Antibody variants against a gammaproteobacterial secreted protein

The target is a secreted protein from Gammaproteobacteria, or possibly one domain of it.

Its sequence is: MHKLFLLKSIAILLVFSPQSYAHFPLMNCYYEEANVTCQAGYSDGSSAIDYVVKMYDYEDNLIAKATTDKASKATFSHPNQDFYLIFDAGHESPVEVDIVEIKKR

The site spans strands, loops and a helical stretch, mixing tyrosines and aliphatic side chains with acidic ones. Our binder is an antibody Fv, numbered sequentially along each chain.

The starting sequences are: VH: EVQLVESGAEVKKPGSSVKVSCKASGYTFNNYAIHWVRQAPGQGLEWMGGIIPIYGYAYYAQKFQGRVTITADESTSTAYMELSSLRSEDTAVYYCARAVRWYKGIYDVWGQGTTVTVSS VL: QSALTQPASVSGSLGQSVTISCTGTSSDTRFGLTVSWYQQHPGKAPNLMIYENNRASGVSNRFSGSKSGNTASLTISGLQAEDEADYYCSSRTGFYRYVFGGGTKLTVL

Folding the sequences together gives this model.
């Protein structure tokens, strides 16, 4: 639930464009050796290419950013502090991934 | 039925500590954050901090940093808030609340409140 | 971090509408819409009324929320005697930072 927005409460309002209401940004981040890799995308399986993913510290300062590649992946060096990542596709609520959610692949 | 049941009222002297418990039932404890909010007599609501039980990760309002400790026991579905170095201005009702979605701070279920009175 | 400003009191007559403002909500888009509204009757715990401009379960459609810029608004139409209560907005001010407004006492005349 906290990783995926479901369309269920809006289903009765999908009389014109059901697929539009099923389209939300998603991001999964994982450790890959000394790096944090984030794969961005959408709930319908479409890619998020050439989007800026931003890394912030817990004082809400921007500490890094990376652009998703053709595989929809953005890669960061692991900072020596607590952080979170934001994927803002621009038309839905931004996706937030906190350090506590990040595990090895 | 989703419930949060807090521990009973407390009377404390200045300089002491208080620990309030918040027992959750009717839902999966690890799926929601628990936040603590206090209300002094005749005053507004004041956010103190919260915890994400599955990660054991607690976070605090700057005003309370260093005086408050928030913990959770997954095996008993219970959150705790401990406030140290009590002063008379800490006299308040202390609420625990379930936060819907971990980061959003939307409080859909509240405990009944625990009255803490600090007097000499 | 920014305080949320609410009027100390508002009043309205039975059957009329009132709007309670909450100013200082973040325009920072990284967190999305994070405003929620709570009703508190004397001696009781607060109750969630509105979250992200949606009504909480069981809340009358007389209650609605909106946000424009850094101001959120709670509108109560068709005022009833039981609407007389304190109302609080809440917002997220940082990743793990949250705040309540000072509260608004609604008097139904």
């Amino acid at each position: 639930m906290h990783k995926l927005f479901l369309l269920k409460s809006i289903a009765i309002l999908l009389v014109f464009s059901p697929q539009s209401y099923a389209h939300f940004p998603l991001m999964n981040c994982y450790y890959e050796e000394a790096n944090v890799t984030c794969q961005a995308g959408y709930s319908d399986g479409s890619s998020a290419i050439d989007y800026v993913v931003k890394m912030y510290d817990y004082e809400d300062n921007l500490i890094a950013k990376a652009t998703t590649d053709k595989a929809s992946k953005a890669t960061f060096s692991h900072p020596n502090q607590d952080f979170y990542l934001i994927f803002d596709a621009g038309h839905e609520s931004p996706v937030e991934v906190d350090i506590v959610e990040i595990k090895k692949r | 039925e989703v419930q949060l049941v807090e521990s009973g009222a407390e009377v404390k002297k200045p300089g002491s500590s208080v620990k309030v418990s918040c027992k959750a039932s009717g839902y999966t404890f690890n799926n929601y954050a628990i936040h603590w909010v206090r209300q002094a007599p005749g005053q507004g609501l004041e956010w103190m901090g919260g915890i994400i039980p599955i990660y054991g990760y607690a976070y605090y309002a700057q005003k309370f940093q260093g005086r408050v400790t928030i913990t959770a026991d997954e095996s008993t579905s219970t959150a705790y808030m401990e406030l140290s170095s009590l002063r008379s201005e800490d006299t308040a009702v202390y609420y625990c609340a379930r936060a819907v979605r971990w980061y959003k701070g939307i409080y859909d279920v509240w405990g009944q409140g625990t009255t803490v009175t600090v007097s000499s | 971090q920014s305080a949320l400003t609410q009027p100390a009191s508002v009043s309205g007559s039975l059957g009329q509408s009132v709007t309670i403002s909450c100013t200082g909500t973040s325009s920072d888009t990284r967190f999305g819409l994070t405003v929620s509204w709570y009703q508190q009757h004397p001696g009781k715990a607060p109750n969630l009324m509105i979250y992200e401009n949606n009504r909480a379960s069981g809340v009358s459609n007389r209650f609605s929320g909106s946000k424009s810029g850094n101001t959120a608004s709670l509108t109560i139409s068709g005022l009833q005697a039981e609407d007389e209560a304190d109302y609080y907005c809440s917002s997220r001010t940082g990743f793990y930072r949250y705040v309540f407004g000072g509260g608004t006492k609604l008097t139904v005349l």

None of these antibodies has been made or assayed, so every structure and outcome is a prediction. Each edit is applied to the working design, the best so far.

We begin with light Phe31→Met, in CDR-L1, where the ring rests against target Tyr84. The design ranks far lower, and no reliable binding pose emerges. Perhaps a flexible methionine cannot support this loop as the ring does.

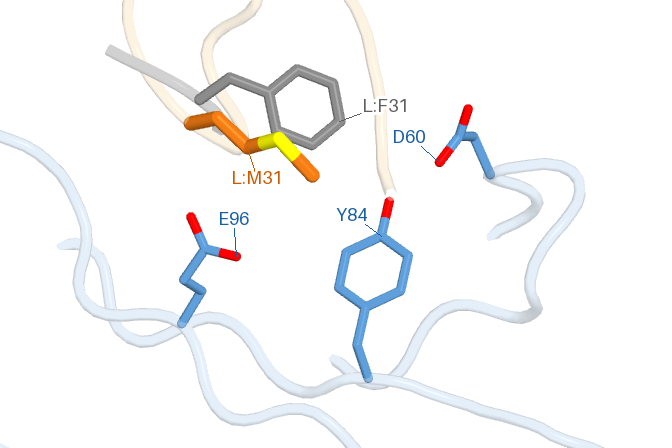
Light Phe31→Met, with the old side chain gray, the new one orange, and target Asp60, Tyr84 and Glu96 blue. Each close-up shows one of several predicted models, with close polar atoms joined by dashes; some don't hold up in repeat predictions, and the text doesn't count them.

Light Arg92→Ser, in CDR-L3, replaces an arginine that forms a salt bridge with target Glu96. The predicted loss is large. The antibody cannot be placed with confidence, plausibly because serine has neither the charge nor the reach for that pairing.

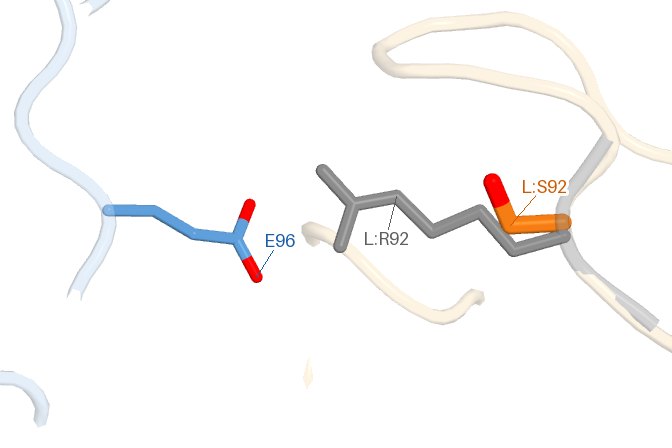
Light Arg92→Ser, laid onto the earlier pose, with target Glu96.

Heavy Trp102→Gln changes a CDR-H3 residue with no lasting target contact. This is expected to be a much stronger binder, and it becomes the working design. Glutamine makes no lasting contact either, though heavy Tyr57 now meets target Val100 and light Phe31 leaves target Tyr84. The contacts do not explain the gain; shedding a bulky ring may let the loop settle.

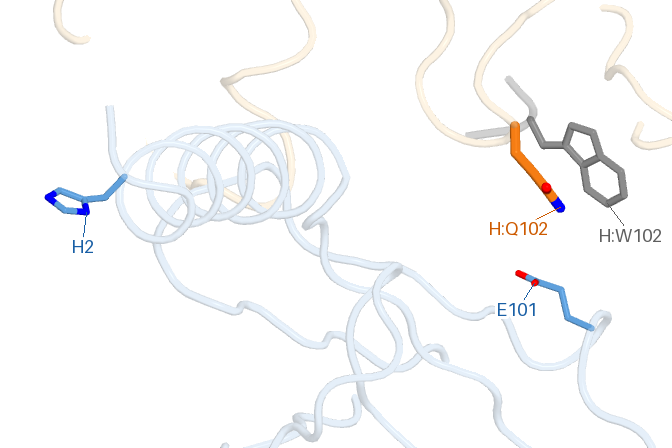
Heavy Trp102→Gln, with target His2 and Glu101.

In CDR-H2, heavy Tyr55→Phe removes the hydroxyl from a ring lying against target Val100 and Glu101. By the score, the result is far inferior. Phenylalanine touches the same helical residues, so the cause is unclear, though the hydroxyl may suit their partly polar surroundings.

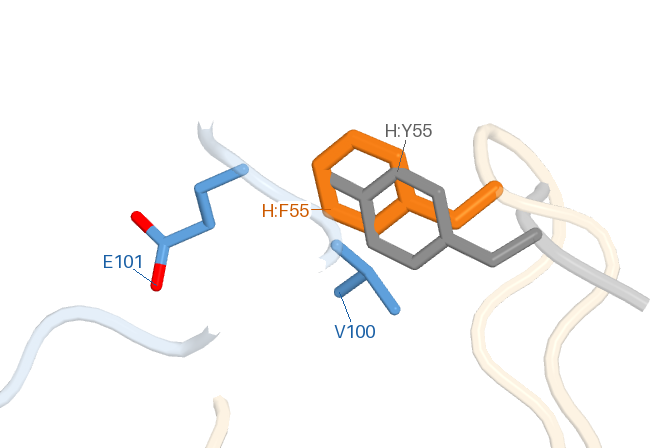
Heavy Tyr55→Phe, with target Val100 and Glu101.

Light Thr29→Tyr enlarges a CDR-L1 residue that only grazes target Asp88 and Pro94. The edit is predicted to be very harmful. Tyrosine finds no stable partner on the target, and its bulk may disturb the loop.

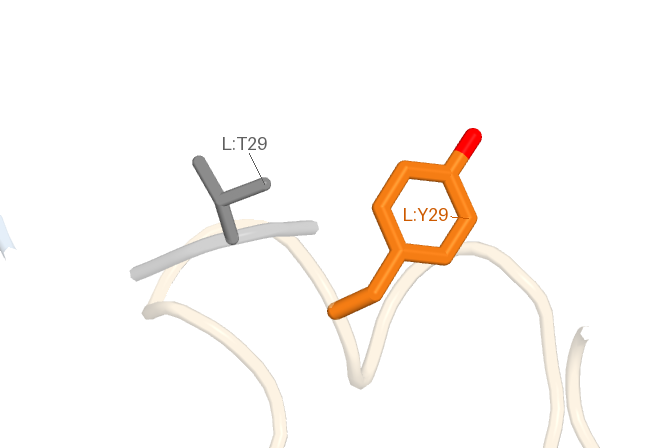
Light Thr29→Tyr, with the old binder laid onto the new pose and no target residue near enough to draw.

Now take light Phe95→Ile, in CDR-L3. The ring sits among target Tyr58, Tyr84, Glu96 and Asp98, while the backbone hydrogen-bonds to target Asp60. This design ranks much lower. Isoleucine keeps the tyrosines and the backbone bond but loses Glu96 and Asp98, suggesting that a branched side chain cannot cover the same surface.

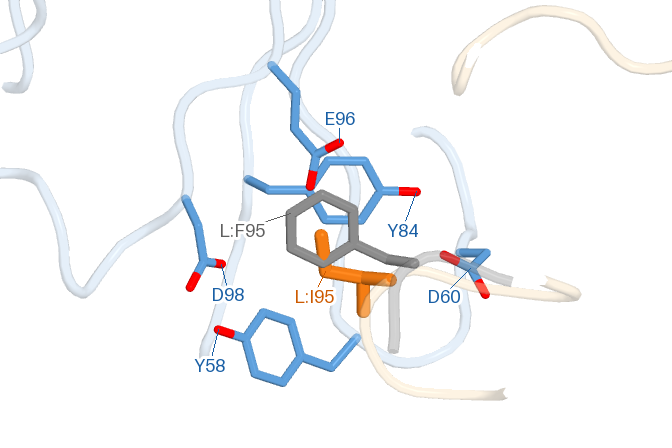
Light Phe95→Ile, with target Tyr58, Asp60, Tyr84, Glu96 and Asp98.

Light Phe95→His puts a smaller, polar ring among those same tyrosines and acids. It is expected to be a far weaker binder. The pose changes, and histidine retains the old contacts except target Glu96. Being aromatic is apparently not enough here.

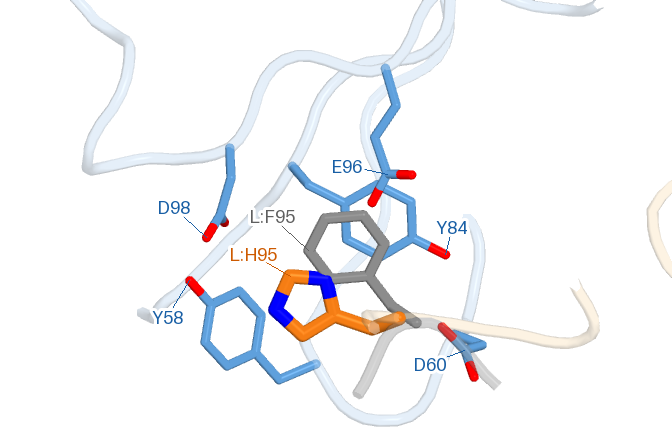
Light Phe95→His, with target Tyr58, Asp60, Tyr84, Glu96 and Asp98.

Next door, light Tyr96→His replaces a residue that leans on target Tyr58 and Asp98 and hydrogen-bonds to the latter. A large predicted loss follows. Histidine holds no consistent contact, and the pose shifts, taking heavy Tyr103 from target Glu96 and Asp98 toward Pro25, Ser93 and Pro94. The longer tyrosine probably helps fix the antibody's orientation.

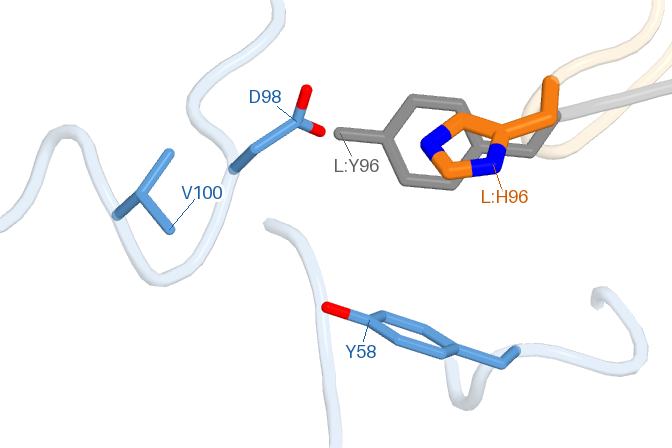
Light Tyr96→His, with target Tyr58, Asp98 and Val100.

Light Arg92→Lys offers target Glu96 a different positive partner for its salt bridge. The design ranks far lower. Lysine keeps the bridge, but light Arg30 loses target Ile86, and light Tyr96 and Arg97 lose contacts with target Tyr58, despite some gains elsewhere. Arginine's broad, flat tip may organize the surrounding loops in a way that charge alone cannot.

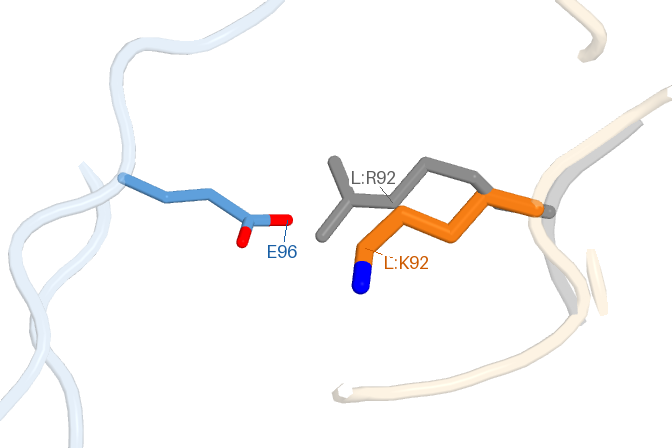
Light Arg92→Lys, with target Glu96 and the old binder laid onto the new pose.

Light Phe95→Tyr adds a hydroxyl to the ring nestled among target Tyr58, Tyr84, Glu96 and Asp98. This is predicted to be strongly harmful. The Glu96 contact disappears, and heavy Tyr57 parts from target Val100. Isoleucine, histidine and tyrosine all miss Glu96, which suggests a close fit to phenylalanine's shape.

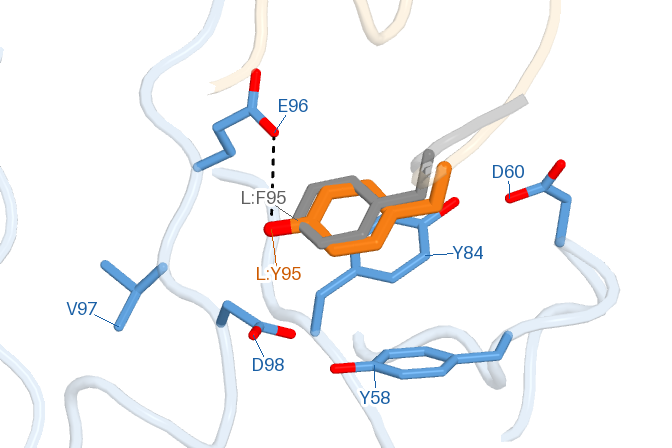
Light Phe95→Tyr, with target Tyr58, Asp60, Tyr84, Glu96, Val97 and Asp98.

With light Arg92→Gly, we remove the side chain that pairs with target Glu96. The design is far inferior by the score. As with serine, no trustworthy pose is found, probably reflecting the missing salt bridge and perhaps a looser backbone.

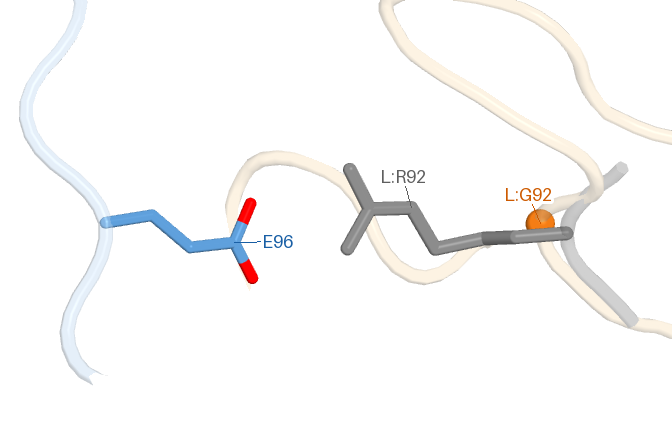
Light Arg92→Gly, laid onto the earlier pose, with target Glu96.

Back in CDR-H2, heavy Tyr57→Lys replaces a ring resting on target Val100. The design ranks higher and becomes the working design, with heavy Gln102 retained. Lysine touches both target Tyr58 and Val100, and light Phe31 regains target Tyr84. Its long chain seems to span the patch, and its charge may suit the acidic neighborhood, although no salt bridge appears.

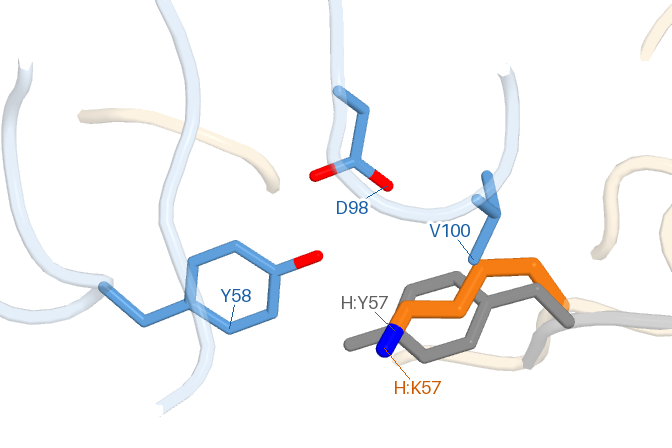
Heavy Tyr57→Lys, with target Tyr58, Asp98 and Val100 and the old binder laid onto the new pose.

Heavy Tyr55→Lys makes the same swap at the ring against target Val100 and Glu101. Here we expect a much weaker binder. Lysine keeps only Val100, the pose shifts, and heavy Lys57 trades Val100 for a salt bridge with target Asp82. Taken with the phenylalanine result, this suggests the position needs both ring and hydroxyl.

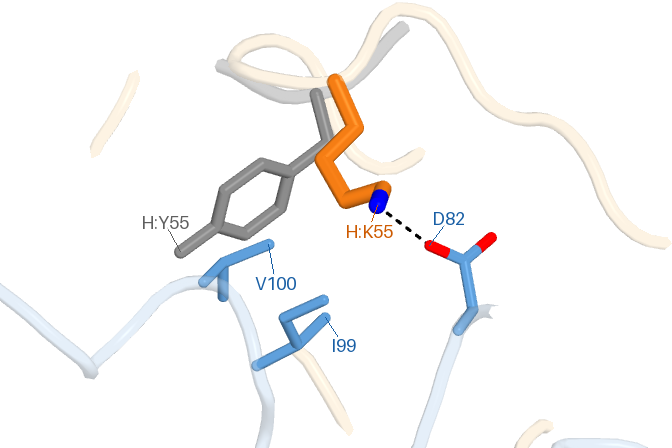
Heavy Tyr55→Lys, with target Asp82, Ile99 and Val100 and the old binder laid onto the new pose.

Heavy Tyr32→Val shrinks a CDR-H1 residue that has no persistent target contact. The edit is predicted to be harmless, ranking about level, and is not carried forward. Valine also stays clear of the target, which may explain the tolerance. Meanwhile, light Arg30 and Phe31 stop packing against target Tyr84, and Phe31 meets target Asp60.

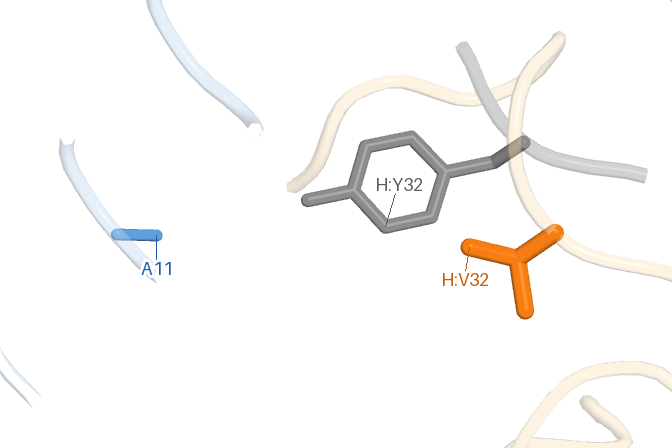
Heavy Tyr32→Val, with target Ala11.

We revisit light Tyr96→His, now with heavy Lys57 present. The tyrosine still contacts target Tyr58 and hydrogen-bonds to target Asp98. Again the predicted loss is large. Histidine merely brushes Asp98, supporting the idea that it is too short for this job.

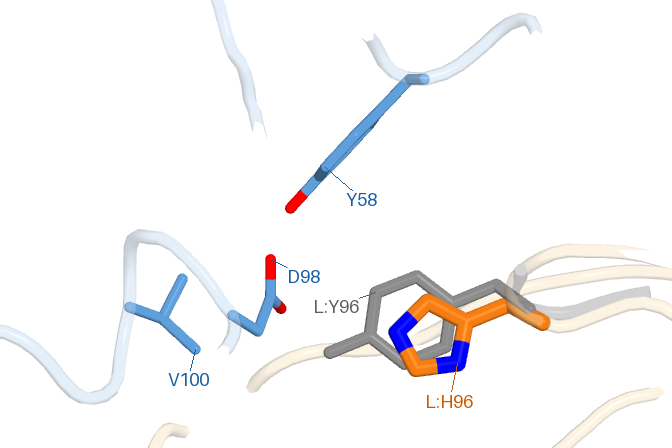
Light Tyr96→His, with target Tyr58, Asp98 and Val100.

Light Tyr51→Val takes us to the framework, where the ring lies against target Phe16. This design ranks far lower. Valine only skims target Ser93, the pose shifts, and heavy Tyr103 gives up its packing with target Glu96 and Asp98 and its hydrogen bond to Glu101. The aromatic pairing may brace the orientation that keeps CDR-H3 on those acids.

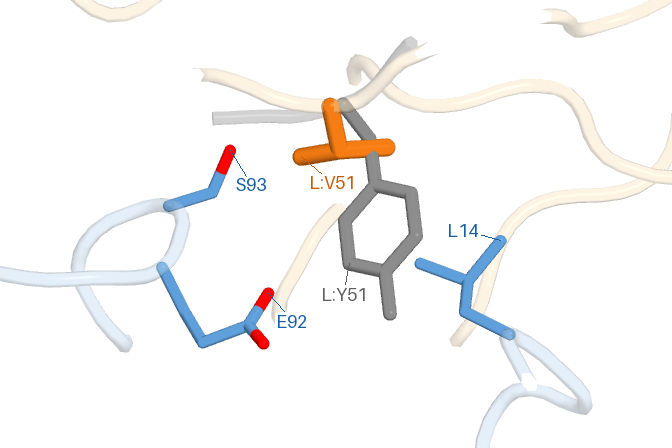
Light Tyr51→Val, with target Leu14, Glu92 and Ser93 and the old binder laid onto the new pose.

Heavy Lys57→Ile puts a branched hydrocarbon where lysine touches target Tyr58 and Val100. The edit is predicted to be very harmful. Isoleucine reaches only Tyr58, and heavy Tyr103, light Arg30 and light Phe95 each lose some packing. Since lysine outranks both tyrosine and isoleucine, flexible reach, positive charge or both probably matter.

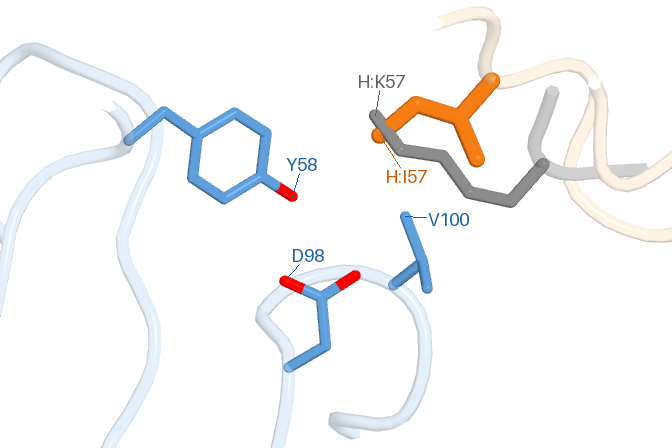
Heavy Lys57→Ile, with target Tyr58, Asp98 and Val100.

The best design overall carries heavy Trp102→Gln and heavy Tyr57→Lys. It ranks far higher than the start, and its interface is predicted with confidence.

Its sequences are: VH: EVQLVESGAEVKKPGSSVKVSCKASGYTFNNYAIHWVRQAPGQGLEWMGGIIPIYGKAYYAQKFQGRVTITADESTSTAYMELSSLRSEDTAVYYCARAVRQYKGIYDVWGQGTTVTVSS VL: QSALTQPASVSGSLGQSVTISCTGTSSDTRFGLTVSWYQQHPGKAPNLMIYENNRASGVSNRFSGSKSGNTASLTISGLQAEDEADYYCSSRTGFYRYVFGGGTKLTVL

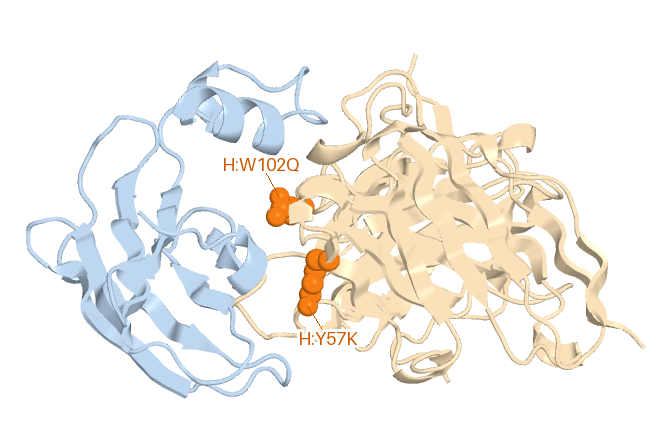
The whole final complex, with the target pale blue, the binder pale orange, and side chains that differ from the start as orange spheres.

So what does this target want? The predictions favor closely fitted aromatic rings alongside long, positive side chains. On the light chain, that means Phe95 among the target's tyrosines and acids, Tyr96 at target Asp98, Tyr51 against target Phe16, and Arg92 paired with target Glu96. Light Arg30 and Arg97 also engage target Asp60, though neither is varied here.

On the heavy chain, they favor Tyr55 against target Val100 and Glu101, Lys57 across target Tyr58 and Val100, and glutamine over tryptophan at position 102, beside the Tyr103 that lies on the acidic patch. They argue against shrinking the rings at light 31, 51, 95 and 96, or putting tyrosine at light 29. Even conservative swaps deserve caution: lysine at light 92, tyrosine at light 95 and phenylalanine at heavy 55 each bring a large predicted loss.